# Designing a minibinder for a Dipteronia jacalin-type lectin

The target was a jacalin-type lectin domain-containing protein from Dipteronia.

Target sequence: METVNIGLWGDDQNGDTWDFPPPSTDSSLKEIYIEYGEIVNLLRFTSIDNKTGATTTSGTFGGPGVKNATASIKVPTEYLISISGTTKPDTKSGHVVIESLTFNPSDNTKPPYGPYGPTPPTGSDFKVPIERGKVVGFFGRQIKGGHITAIGSHVIP

Starting minibinder: SEKYKRALRLVSKIDQEVEKAMNSGDFEKAIDFIDKSFEEEKNHLKEKELKDFAEEAKKSLKKKPDTPEEKKEVKKEINKAEEKFLKSYL

This is the structural model for those sequences.
């Protein structure tokens, strides 16, 4: 299944790239582990092969945060349509950072996963008004051992 | 369709430039990007719908929003234009 890359939001100049594409032709995003505080610090993703039930977990991207959460997507009936969040310049690092992040599920009768970040955020909003689509992976930039500087999604439209 | 995927990639890139403009205050850069994108894409995407989207987005960006409330309103306007443009491919 062919994907479209949506994003990249955040710092498109600094940091090291990372990628978590769909690990097989028929896989679903099952779990997102996130560490955060005043910014998004760490992400780790798990996908499941819909036919075999095999799981694939990414490495960790970024570094430790003061808070943590796990978004446990209720596969196979639930999937993510999109992500949204905020970005802002970070005067301490000189980079743009992902300030807050929300994962938007297909089931619009329940709250989304997140937002993860400060309440309220002060940065600039990002989102694409996609009516349909399935997020099957992510890509971005990071400061290894530090924080997330950019994110985008791999979407089956 | 391949045209829908192309439209979606374009919307994503314009949204990225809008985010940068909101962070920097440099709305002219985003407006220039939209103009260049129209010229590049007008032979590949639905020209009238693309023109309408580009003009609506530029009109909103020319307001040069400054306060958080102004930025949220302009972002809402641009998202509405994006939604209309993408729906034309469904």
């Amino acid at each position: 299944m062919e994907t479209v890359n949506i994003g990249l939001w955040g710092d498109d100049q600094n940091g090291d790239t990372w990628d978590f594409p769909p690990p097989s032709t028929d896989s679903s995003l099952k779990e997102i582990y996130i560490e955060y505080g005043e910014i998004v610090n760490l992400l780790r993703f798990t996908s499941i092969d819909n036919k075999t039930g095999a799981t694939t977990t990414s490495g960790t991207f970024g570094g430790p945060g003061v808070k943590n959460a796990t978004a446990s997507i209720k596969v196979p009936t639930e999937y993510l349509i999109s992500i949204s969040g905020t970005t802002k310049p970070d005067t301490k690092s000189g980079h743009v950072v992902i300030e807050s992040l929300t994962f938007n599920p297909s089931d619009n009768t329940k709250p989304p996963y997140g937002p993860y970040g400060p309440t309220p955020p002060t940065g600039s909003d990002f989102k694409v008004p996609i009516e349909r689509g399935k997020v099957v992976g992510f890509f971005g930039r990071q400061i290894k051992g530090g924080h997330i500087t950019a994110i985008g999604s791999h979407v089956i439209p | 369709s391949e045209k829908y995927k192309r439209a979606l990639r374009l919307v994503s890139k314009i949204d990225q430039e809008v985010e940068k403009a909101m962070n920097s205050g440099d709305f002219e850069k985003a407006i220039d990007f939209i103009d260049k994108s129209f010229e590049e894409e007008k032979n590949h995407l639905k020209e009238k719908e693309l023109k309408d989207f580009a003009e609506e987005a530029k009109k909103s960006l020319k307001k040069k929003p400054d306060t958080p409330e102004e930025k949220k309103e302009v972002k809402k306007e641009i998202n509405k234009a994006e939604e209309k443009f993408l729906k034309s491919y469904l």

All structures and binding effects here are a model's predictions, plausible perhaps, but never measured.

1. Leucine in place of Lys5, in the binder's first helix, was predicted to bind more weakly. Both side chains lay against the target's Val4 and Pro157, but only lysine could form a salt bridge with target Glu2. Losing that charge pair probably explained the drop, and the starting sequence remained the working design.

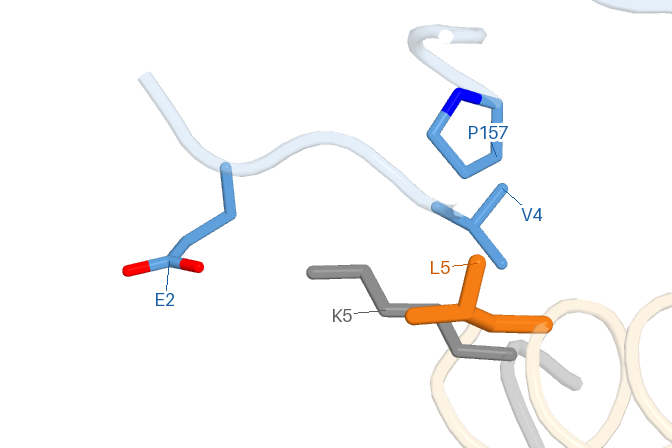
Binder Lys5 (gray) and its leucine replacement (orange), with target Glu2, Val4 and Pro157 (blue). These views use one predicted model apiece and draw its polar contacts as dashes; the text follows the consensus of the predictions, so the two can differ.

2. Proline in place of Glu19, further along the first helix, made binding far less likely, by the model. Glutamate had rested against the target's Trp9 and Thr87 and hydrogen-bonded to the threonine, whereas the mutant could not be placed reliably on the target. Proline lacks a backbone amide hydrogen and may have disrupted the helix.

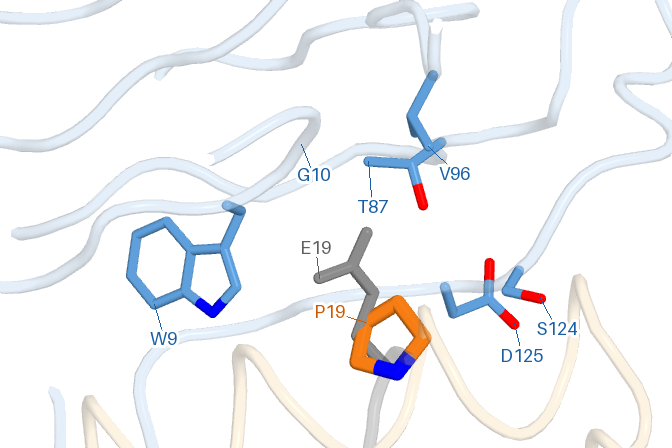
Proline in place of Glu19, with target Trp9, Gly10 and Thr87.

3. With phenylalanine in place of Met22, also in the first helix, computed binding went up. Methionine had only grazed target Ser124, while the rigid aromatic ring settled against it, and binder Asp15 gained a hydrogen bond to target Trp9. A snugger fit seemed the likely reason. This mutant became the working design.

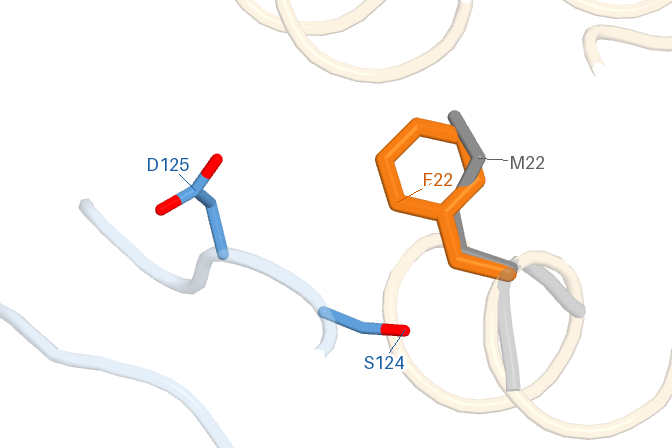
Phenylalanine in place of Met22, with target Ser124 and Asp125.

4. Leucine in place of Lys5, now alongside Phe22, was again expected to hurt. Contact with target Val4 and Pro157 survived, and the salt bridge to target Glu2 did not. The binder's own Glu2 no longer sat near that like-charged target residue, but any relief from repulsion was apparently too small to compensate.

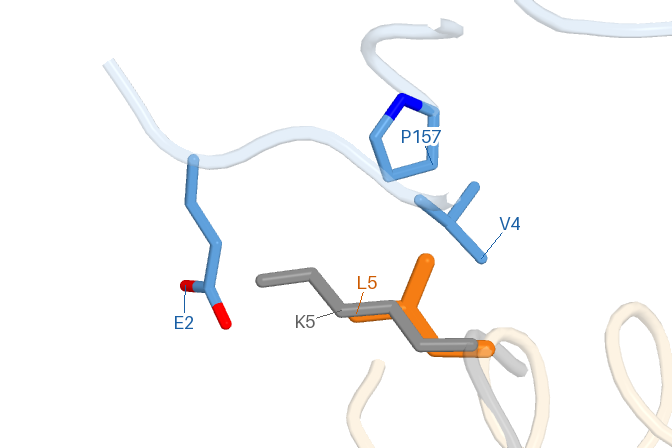
Leucine in place of Lys5, with target Glu2, Val4 and Pro157.

5. Aspartate in place of Glu19 lowered computed binding. The shorter acid kept the contacts with target Trp9 and Thr87 but lost a hydrogen bond that glutamate made to the backbone of target Gly10 in the working design. Binder Asn23 also lost its bond to target Ser124, and binder Lys72 its salt bridge to target Asp125. New hydrogen bonds elsewhere seemingly did not repay these losses.

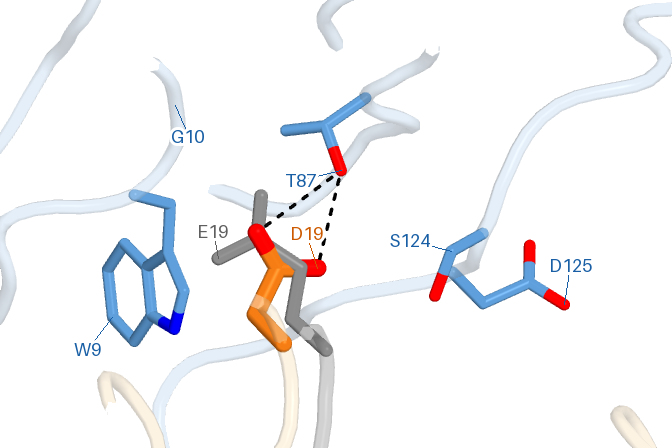
Aspartate in place of Glu19, with target Trp9, Gly10, Thr87 and Ser124.

6. The mutant with tryptophan in place of Phe22 was predicted to bind much more weakly. The larger ring still met target Ser124, but binder Asp15 lost its hydrogen bond to target Trp9 and its contact with Val128, and binder Lys72 parted from target Asp125. The extra bulk may have disturbed how neighboring residues sat, and Phe22 was kept.

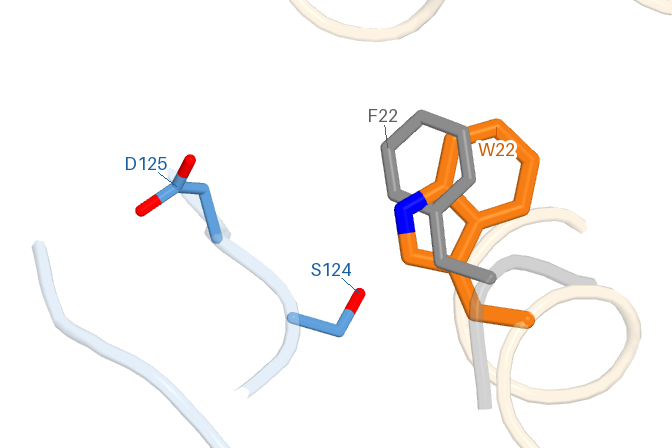
Tryptophan in place of Phe22, with target Ser124 and Asp125.

7. Methionine in place of Glu82, in the fourth helix, was predicted to tighten binding. Either residue leaned on target Pro129, but a nonpolar side chain presumably suited that hydrocarbon ring better than a charged one. Binder Val11 also reached target Val128, although binder Leu8 left target Ile6 and binder Asn79 lost its bond to the backbone of target Lys127. Met82 joined Phe22 in the working design.

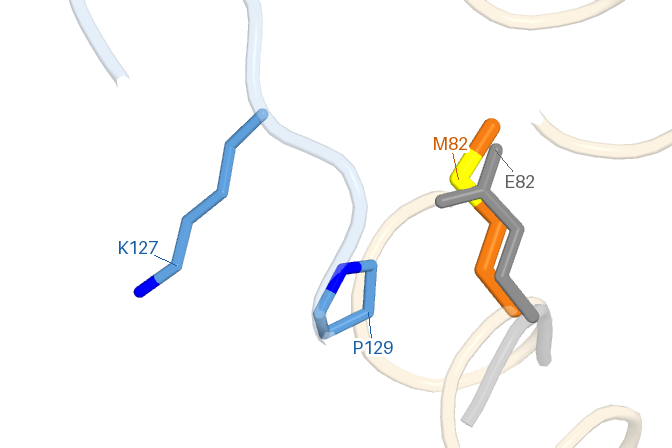
Methionine in place of Glu82, with target Lys127 and Pro129.

8. Aspartate in place of Glu19, retried with Met82 present, sent computed binding sharply down. It again missed the backbone of target Gly10, and this time it hydrogen-bonded to target Ser124 while binder Asn23 ceased to. Binder Gln16 also lost its bond to the backbone of target Gly7. The shorter side chain appeared to rearrange the surrounding polar network unfavorably.

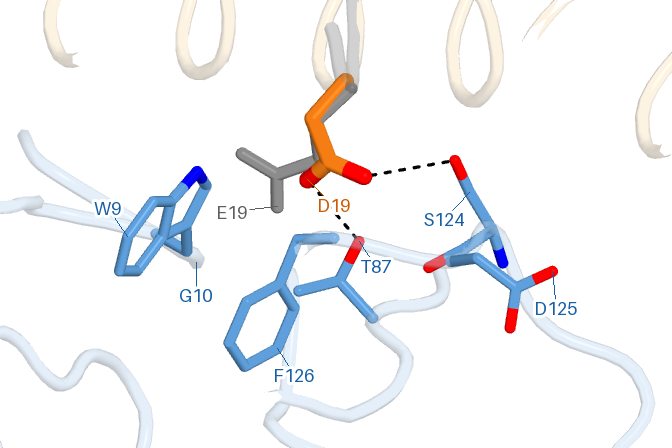
Aspartate in place of Glu19, with target Trp9, Gly10, Thr87 and Ser124.

9. Tyrosine in place of Glu19 was expected to hurt badly. It preserved the contacts with target Trp9 and the Gly10 backbone but gave up Thr87. The binder's Val11, Gln16 and Phe22 lost interactions with target Val128, Gly7 and Ser124, respectively, suggesting that making room for the ring unsettled much of the helix.

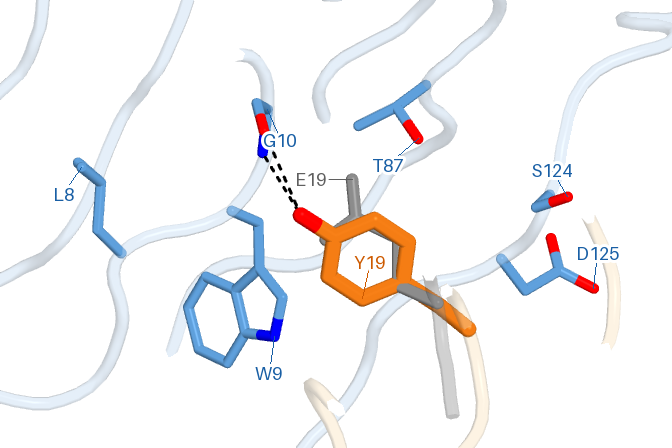
Tyrosine in place of Glu19, with target Trp9, Gly10 and Thr87.

10. Methionine in place of Leu90, in the loop that ends the binder, left computed binding about the same. Leucine had touched target Arg132, and methionine reached Glu131 as well. One nonpolar side chain seemed to serve as well as the other here, and the working design kept leucine.

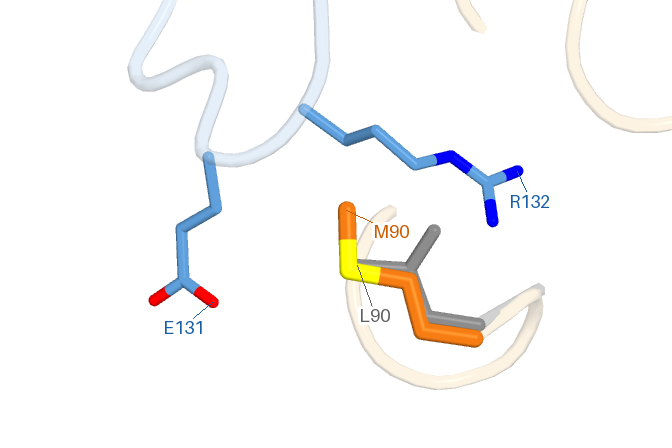
Methionine in place of Leu90, with target Glu131 and Arg132.

11. With leucine in place of Glu19, the mutant was far less likely to bind, by the model. Leucine's side chain could not hydrogen-bond to target Gly10 or Thr87, and the binder shifted, leaving it against target Leu8 instead of Trp9. Binder Arg9 took over the salt bridge to target Glu2 from Lys5. A branched, oily residue was probably a poor match for this partly polar spot.

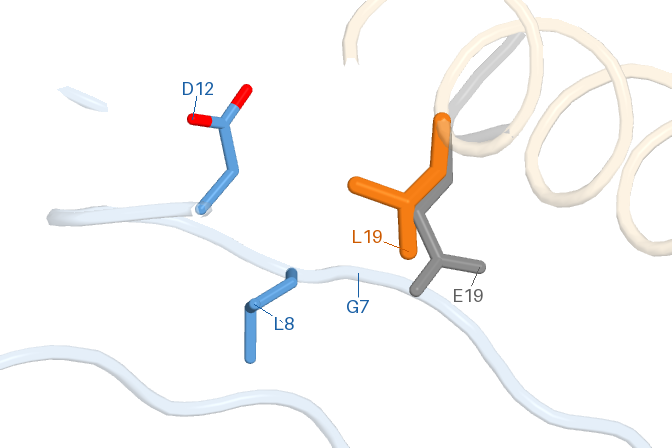
Leucine in place of Glu19, with the old binder laid onto the new pose beside target Gly7, Leu8 and Asp12.

12. Leucine in place of Lys75, in the fourth helix, was predicted to weaken binding greatly. Lysine had stretched along target Asp125 and Phe126 and hydrogen-bonded to the backbone of Lys127. Leucine kept only the Asp125 contact, and binder Asp15 lost its own bond to that backbone. The site appeared to need both lysine's reach and its amino tip.

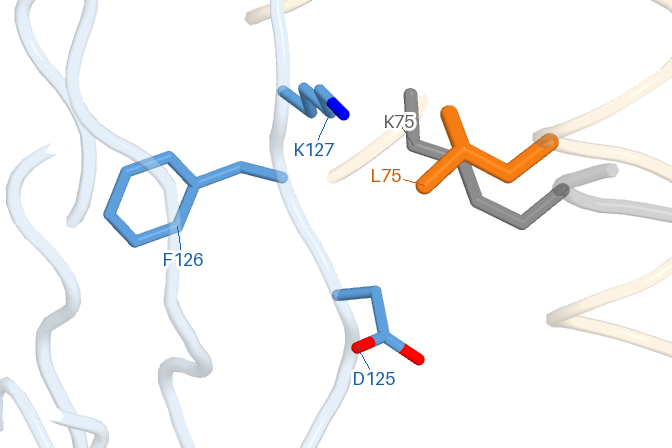
Leucine in place of Lys75, with target Asp125, Phe126 and Lys127.

13. Glycine in place of Glu19 made little difference to predicted binding. Glutamate's contacts with target Trp9, Gly10 and Thr87 vanished, and glycine merely brushed Ser124. Some contacts elsewhere went too, but the binder's Leu8, Ser12 and Asp15 gained packing against target Ile6, Trp9 and Phe126, respectively, which may have compensated. An absent side chain was apparently easier to accommodate than an ill-fitting one. Glu19 stayed in the working design.

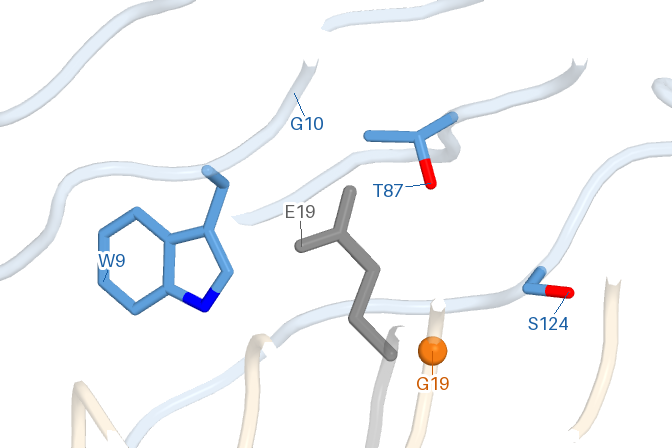
Glycine in place of Glu19, with target Trp9, Gly10, Thr87 and Ser124.

14. Alanine in place of Glu83, in the fourth helix, brought computed binding down. Alanine still touched target Pro129 and removed a negative charge from beside target Glu131, which might have been expected to help. Binder Leu90 did lose touch with target Arg132, but the contacts did not clearly explain the result.

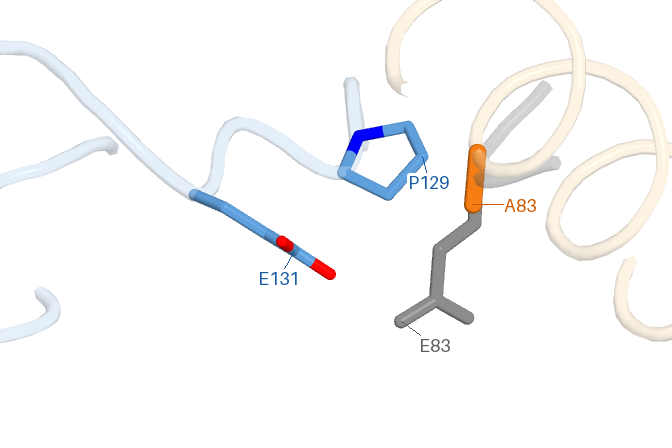
Alanine in place of Glu83, with target Pro129 and Glu131.

15. Arginine in place of Lys75 gave a mutant predicted to bind far more weakly. Arginine hydrogen-bonded to the target backbone at Asp125 instead of Lys127 and no longer lay against Phe126. As with leucine, binder Asp15 also lost its bond to target Lys127. Positive charge alone seemed insufficient, perhaps because the broad guanidinium group could not sit where lysine's small tip had.

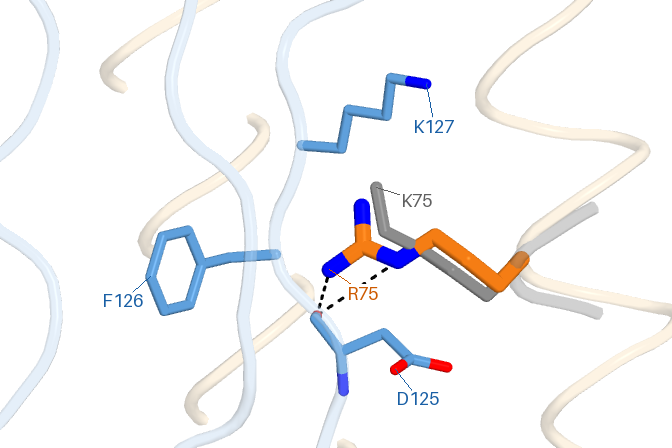
Arginine in place of Lys75, with target Asp125, Phe126 and Lys127.

16. Leucine in place of Ala54, in the third helix, was expected neither to help nor to hurt. Neither residue made lasting contact with the target, so the added bulk probably had little bearing on the interface. The substitution was not carried forward.

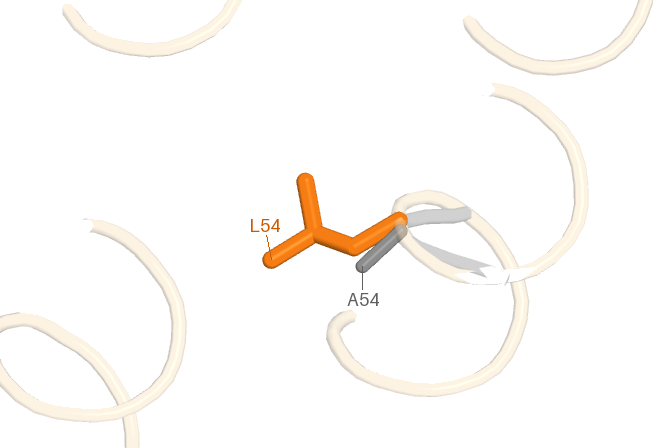
Leucine in place of Ala54, with no target residue near enough to be drawn.

17. With serine in place of Asn23, in the first helix, computed binding fell steeply. Asparagine had hydrogen-bonded to target Thr87 and Ser124 while resting on Pro89. Serine only skimmed Pro89 and Ser124, probably being too short to span the gap. Nearby, binder Glu19 lost target Trp9 and Gly10, and binder Phe22 lost target Ser124.

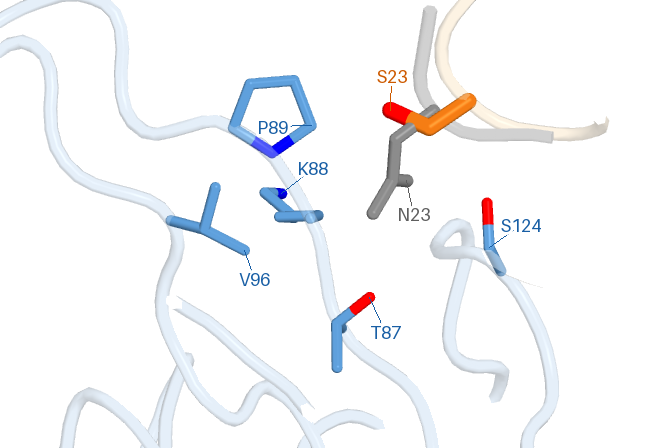
Serine in place of Asn23, with target Thr87, Pro89 and Ser124.

The best design overall was mutant 7, carrying phenylalanine in place of Met22 and methionine in place of Glu82. It was predicted to bind far more tightly than the starting design, and its interface was modelled with confidence.

Final sequence: SEKYKRALRLVSKIDQEVEKAFNSGDFEKAIDFIDKSFEEEKNHLKEKELKDFAEEAKKSLKKKPDTPEEKKEVKKEINKAMEKFLKSYL

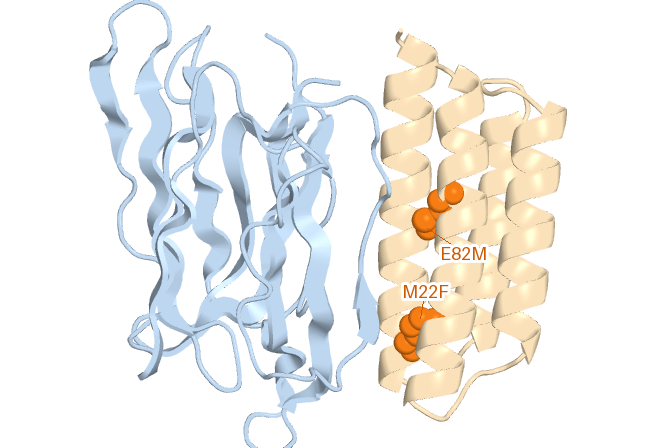
The whole final complex, with the target in pale blue, the binder in pale orange, and the side chains of Phe22 and Met82 as orange spheres.

The predictions favored a binder that met this target with its first and fourth helices and placed its polar groups precisely. On the binder, that meant a positive Lys5 facing target Glu2, Asn23 bridging target Thr87 and Ser124, and a slender Lys75 reaching the backbone of target Lys127. Binder Ser12, Asp15 and Gln16 also hydrogen-bonded to the target's backbone, though they were never varied. Nonpolar side chains were favored at position 22, where phenylalanine outdid both methionine and tryptophan against target Ser124, and at position 82, where methionine covered target Pro129.

At binder position 19, the predictions favored glutamate beside target Trp9, Gly10 and Thr87, tolerated glycine about equally, and argued against proline, aspartate, tyrosine and leucine. They also discouraged leucine at 5, serine at 23, leucine or arginine at 75, and alanine at 83. Even swaps that preserved charge were predicted to be costly at 19 and 75, so side-chain length and shape deserved as much attention as chemical class.